# A minibinder against a bacterial DUF4399 domain

The binder covered a largely hydrophobic surface of a bacterial DUF4399 domain-containing protein: an exposed β-strand edge, the sheet face beside it and the surrounding loops. The structures were computed, and every verdict on binding was a prediction drawn from a modelled interface, not a measurement.

Target sequence: MIIADPPLAGPLAEGRVFIQCHTEHLRLVPVFGEAALNVSPRIGHVHVTVDNAPWHFVDASGETIVAVGLPPGEHQIPVELADPTHRVVDQTLVRLRVPERPTITNAG

Starting 77-residue minibinder: PRRARRRLRRLFNRVIPRLQRLVRRYARRRGRPAIFFAKFSSRDDEITVSVPGEGEPFRIRSEDDFDRFVRRFFYRQ

The binder's first strand paired with that edge, Phe36 and Ala38 forming backbone hydrogen bonds with target Val68 and Val66. The binder's first helix lay over the same two valines, while its Ile35 and Phe37 covered a patch around target Trp55.

## The helix and the paired strand

Trial 1 combined Q20M and F40Y, and the result was expected to be a weaker binder than the starting design. Binder Gln20 had hydrogen-bonded to the backbone of target Glu14. Methionine gave that up and rested against target Gly15, Arg16 and Val68. Binder residue 40 only grazed target Glu63 and Thr64 with either ring.

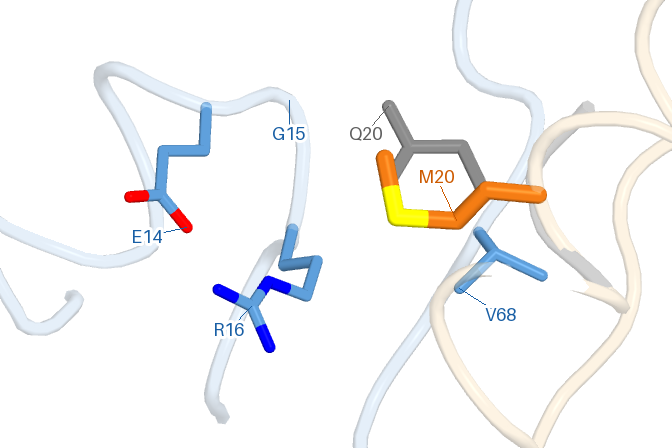
Q20M, with the old side chain in gray, the new one in orange, and target Glu14, Gly15, Arg16 and Val68 in blue. Only one of the repeated predictions is pictured each time, with dashes for its possible hydrogen bonds; a bond that most other predictions lack is treated as absent in the text.

Trial 2, F37P with K39R, was expected to give a far weaker binder. Binder Phe37 had contacted target Val48, Trp55, Phe57, Ile65 and Ala67, and Lys39 had formed a salt bridge with target Asp59 and a hydrogen bond with Ser61. The variant could not be placed reliably. Proline, which removes the ring and suits strands poorly, was the likelier cause.

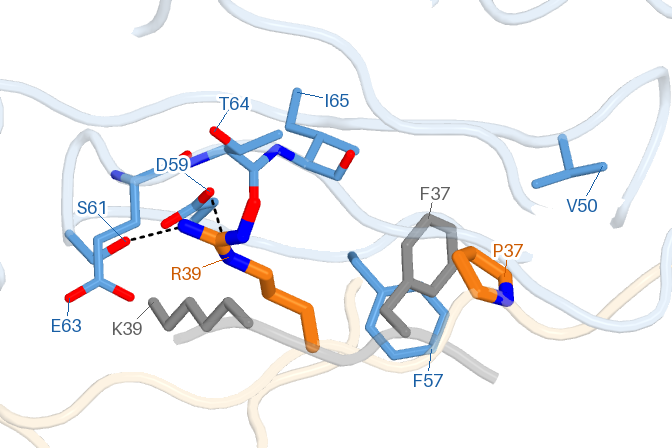
F37P and K39R near target Phe57, Asp59, Ser61 and Ile65.

In trial 3, L19E alone made for a far weaker predicted binder. Binder Leu19 had leaned on target Val68, and with glutamate no convincing complex emerged, probably because burying a charge against valine is costly.

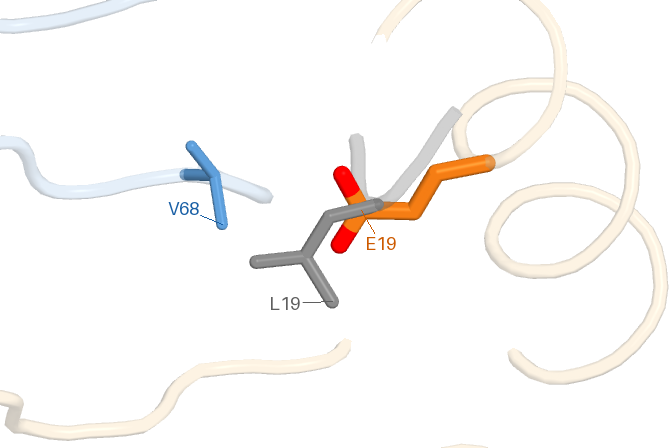
L19E laid onto the earlier design's pose, beside target Val68.

Trial 4 tested Q20M by itself, and a weaker binder was again expected. Methionine made the same exchange as before, suggesting that added contact with target Arg16 and Val68 did not repay the lost hydrogen bond to Glu14.

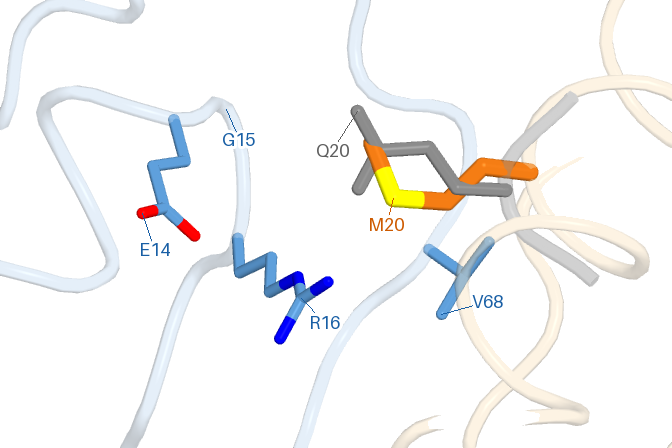
Q20M among target Glu14, Gly15, Arg16 and Val68.

F12I, L19F and S42N came together in trial 5, yielding a design expected to be a weaker binder. Binder Ile12 lost the phenylalanine's hold on target Val66, and Asn42 lost the serine's hydrogen bond to target Glu63, while Phe19 still met target Val68. Either loss could have outweighed a new backbone bond between binder Phe40 and target Thr64.

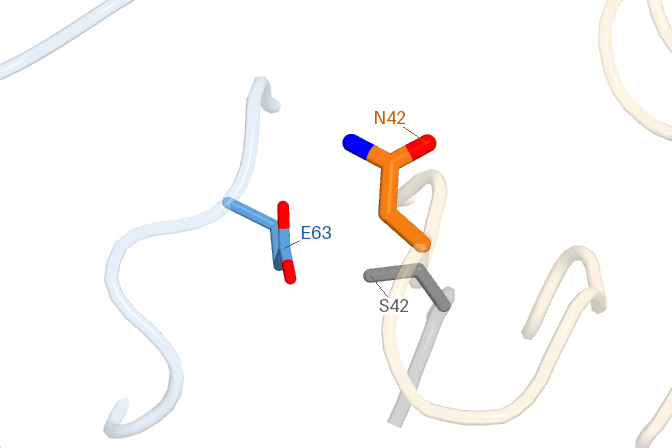
S42N beside target Glu63.

Trial 6 paired R24S with A38H, and the prediction was a far weaker binder, with no dependable binding geometry. Binder Arg24 had only skimmed the target, whereas Ala38 sat within the strand pairing at target Val66. A bulky, polar histidine there was the more plausible culprit, though it was not tested alone.

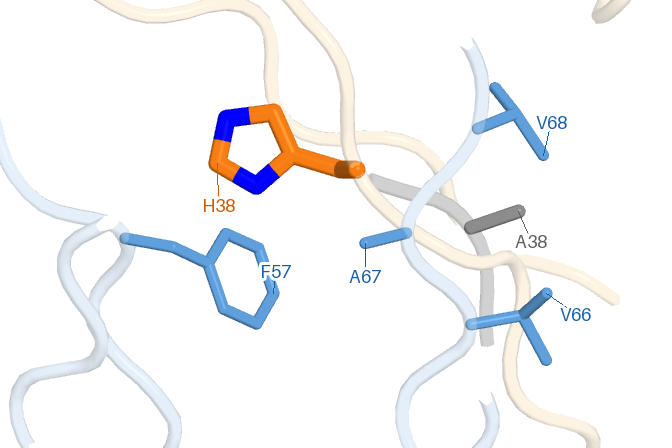
A38H laid onto the earlier design's pose, with target Phe57, Val66, Ala67 and Val68.

## The margins of the site

With F12L and S42Q, trial 7 was expected to bind about as well as the running best. Binder Leu12 merely brushed target Phe18 and Val66, and Gln42 dropped the hydrogen bond to target Glu63. Neither the ring's packing on Val66 nor that bond appeared essential.

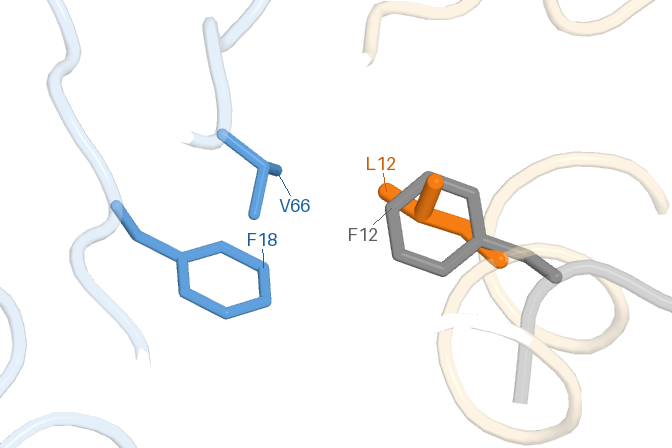
F12L near target Phe18 and Val66.

Trial 8 introduced R3P and left predicted binding essentially unchanged. This position at the beginning of the binder's helix had no steady target contact before or after. The starting design remained the running best.

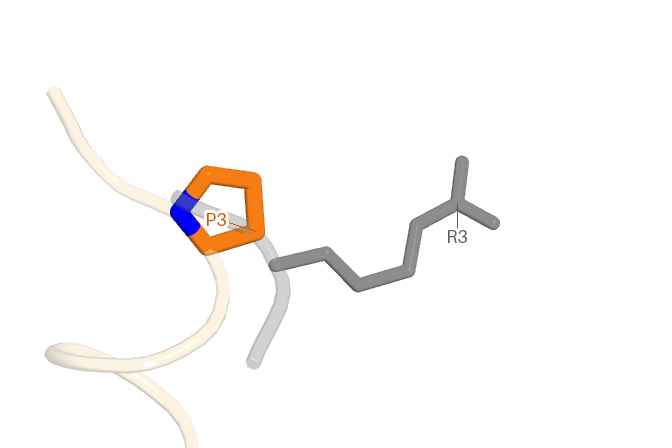
R3P, with no target residue close enough to be drawn.

## The sheet face and its flanks

Trial 9, R24E with M at position 37 (F37M), was expected to be a stronger binder and became the running best. Where binder Arg24 had hardly engaged, Glu24 formed a salt bridge with target Arg101. Binder Met37 kept target Val48, Phe57 and Ile65 but let go of Trp55 and Ala67, and binder Pro33 and Pro52 gained contacts with target Pro71 and Phe57, respectively. The charge pair was an attractive explanation, but neither mutation was isolated.

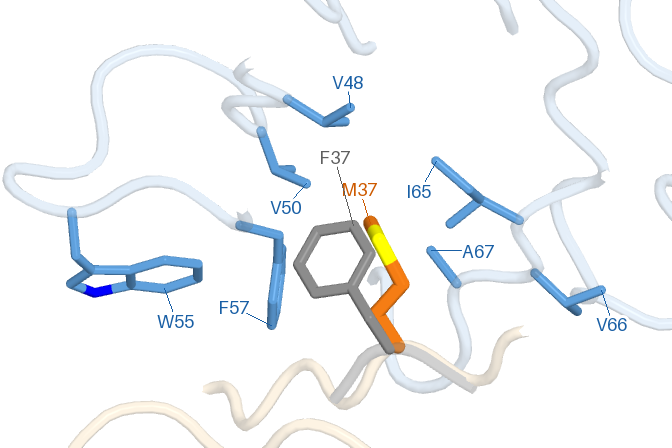
F37M against target Val48, Trp55, Phe57, Ile65 and Ala67.

Adding A38F in trial 10 produced a weaker predicted binder. Binder Phe38 kept the backbone bond and laid its ring on target Val66 and Val68. Among other shifts, however, binder Leu19 lost target Val68 and Met37 lost target Val48, so in this setting the ring may have displaced useful packing.

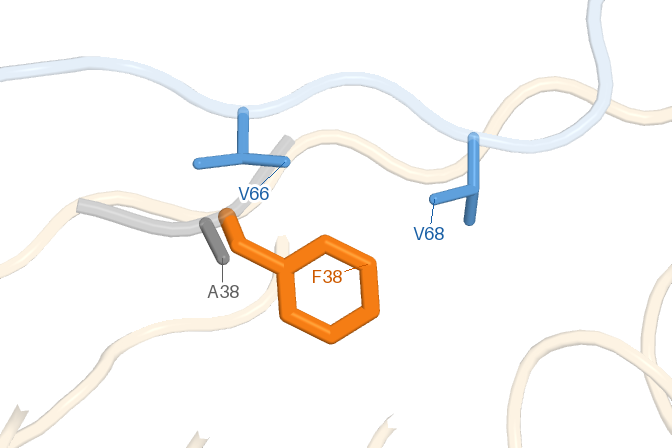
A38F beside target Val66 and Val68.

Trial 11 brought F36L, M37L and S50A, and was expected to be neither a stronger nor a weaker binder. Binder Leu36 preserved the backbone bond to target Val68, Leu37 met the same three residues as methionine, and Ala50 touched target Phe57 as serine had. So similar an interface fitted the outcome.

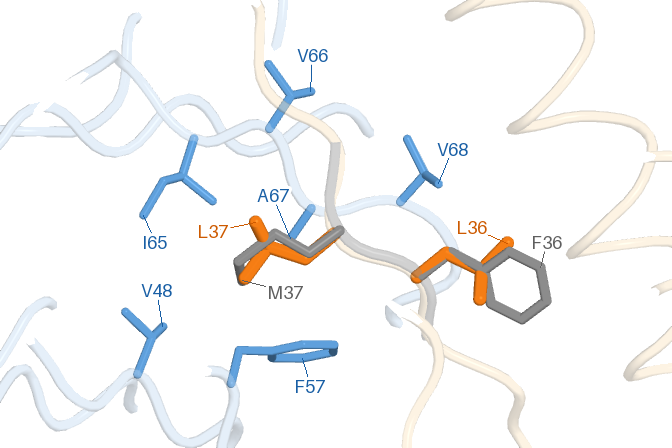
M37L and F36L with target Val48, Phe57, Ile65 and Val68.

For trial 12, which made M37I, A38N and P52S, a far weaker binder was expected. No trustworthy arrangement was found, leaving only the old contacts to go on. Binder Asn38 would have put a polar group by target Val66, and Ser52 replaced a proline that had rested on target Trp55 and Phe57. Both plausibly suited this greasy surface badly.

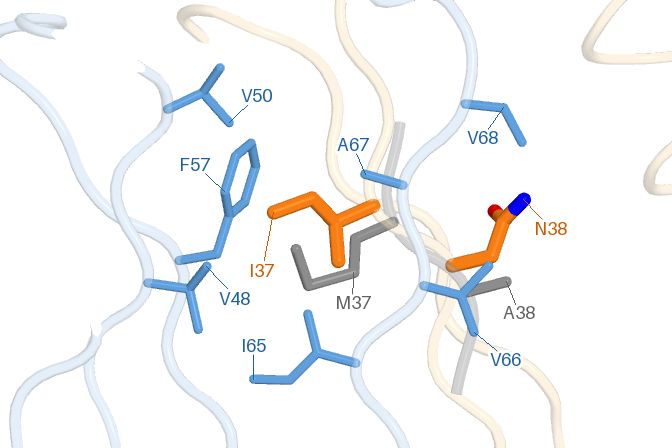
M37I and A38N near target Val48, Phe57, Val66 and Val68.

Trial 13 combined A34F, F36L and M37L, with predicted binding level with the running best. Binder Phe34, in the loop before the strand, made only glancing contact with target Val68 and Gly69, as alanine had. The leucines again preserved their predecessors' contacts, and the trial 9 design stayed in place.

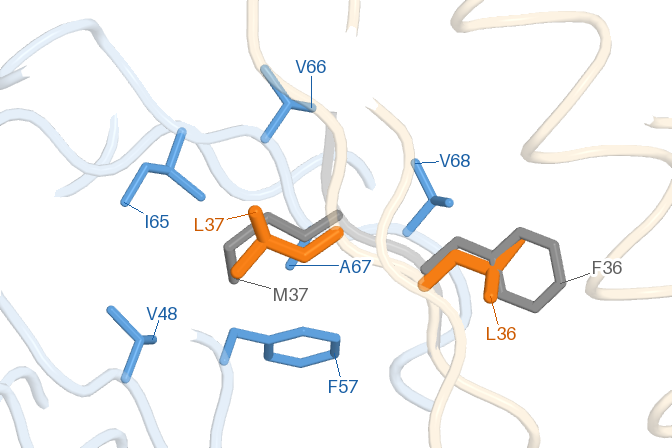
M37L and F36L alongside target Val48, Phe57, Ile65 and Val68.

## Along the strand edge

In trial 14, F36L, M37I and A38F gave a design expected to be a stronger binder, and all three were carried forward. Both backbone bonds persisted, binder Ile37 sat on target Phe57 and Ala67, and Phe38 covered target Val66 and Val68. Binder Phe40 and Ser42 added backbone hydrogen bonds to target Thr64 and Glu63, although Leu19 and Val23 came away from target Val68. Since A38F alone had been unfavorable, its effect seemed to depend on its neighbors, perhaps on the strand preference of β-branched isoleucine.

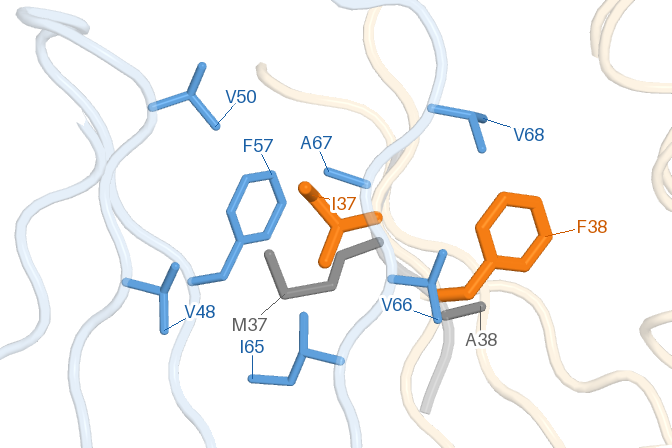
M37I and A38F with target Phe57, Val66, Ala67 and Val68.

Trial 15 made the single mutation F38L, was expected to be a stronger binder still, and became the running best. Binder Leu38 retained the backbone bond to target Val66 and the packing against Val68, while giving up side-chain contact with Val66. Binder Ile16 now reached target Val66, Val23 regained target Val68, and Ile35 regained target Val50, though the bond to target Thr64 went. Leucine probably offered hydrophobic bulk while leaving the helix room to settle.

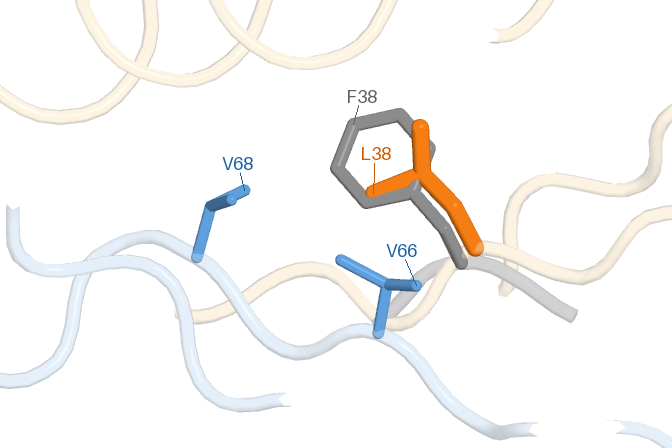
F38L beside target Val66 and Val68.

E24R and L36I, in trial 16, led to a weaker predicted binder. Binder Arg24 replaced the salt bridge with a positive charge close to target Arg101. Ile36 kept the backbone bond to target Val68, but binder Ile16 and Val23 lost their contacts with the target valines. Repulsion was the natural reading and agreed with trial 9, although L36I could have contributed.

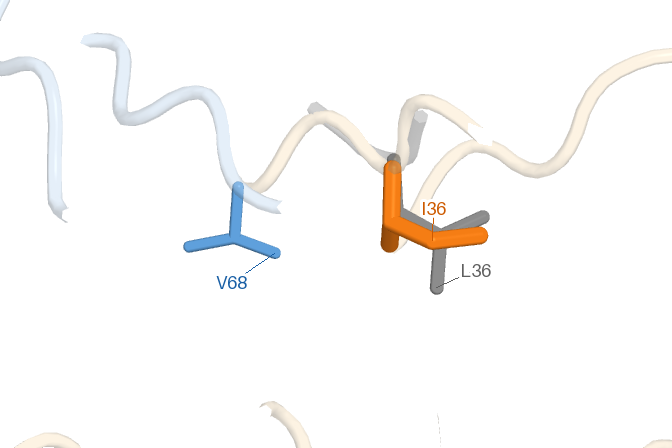
L36I next to target Val68.

Trial 17 joined P1S to K39V; a stronger binder was expected, and both were kept. Binder residue 1 had no steady target contact either way, which pointed to position 39. There, lysine's salt bridge with target Asp59 and contact with Ile65 gave way to valine resting on target Glu63. Binder Ile37 also gained target Val48, while Leu38 lost target Val68. The contacts did not readily explain the gain, though valine may have steadied the strand.

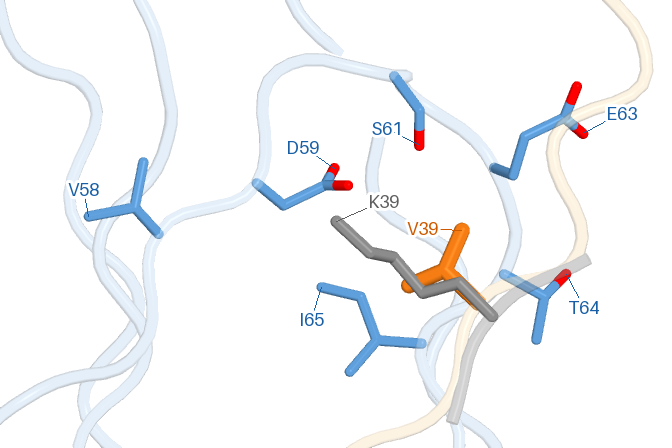
K39V among target Asp59, Ser61, Glu63 and Ile65.

## The interface as a whole

The best design overall came from trial 17. It carried P1S, R24E, F36L, F37I, A38L and K39V, and was expected to be a far stronger binder than the start, with a confidently modelled interface.

Final sequence: SRRARRRLRRLFNRVIPRLQRLVERYARRRGRPAILILVFSSRDDEITVSVPGEGEPFRIRSEDDFDRFVRRFFYRQ

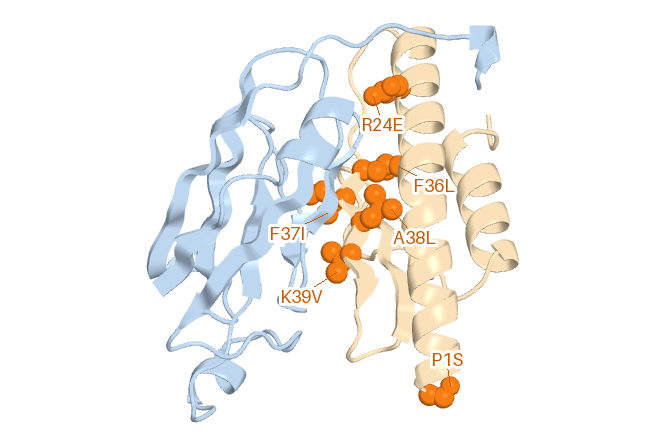
The final complex, with the target in pale blue, the binder in pale orange, and side chains that differ from the start as orange spheres.

The predictions favored a hydrophobic binder strand whose positions 36 and 38 paired through the backbone with target Val68 and Val66. Position 36 accepted phenylalanine or leucine. Position 37 accepted several nonpolar side chains, with isoleucine finally covering target Val48, Phe57, Ile65 and Ala67. Leucine was preferred to phenylalanine at 38, and valine served at 39 without any salt bridge.

Around that strand, the favored binder kept Ile35 and Pro52 on the hydrophobic face, nonpolar helix residues at 16, 19 and 23, Gln20 for the backbone of target Glu14, and Glu24 opposite target Arg101. Single mutations argued against glutamate at binder position 19 and methionine at 20. Combined mutations argued, less directly, against proline at 37, polar side chains at 38 or 52, and a positive charge at 24.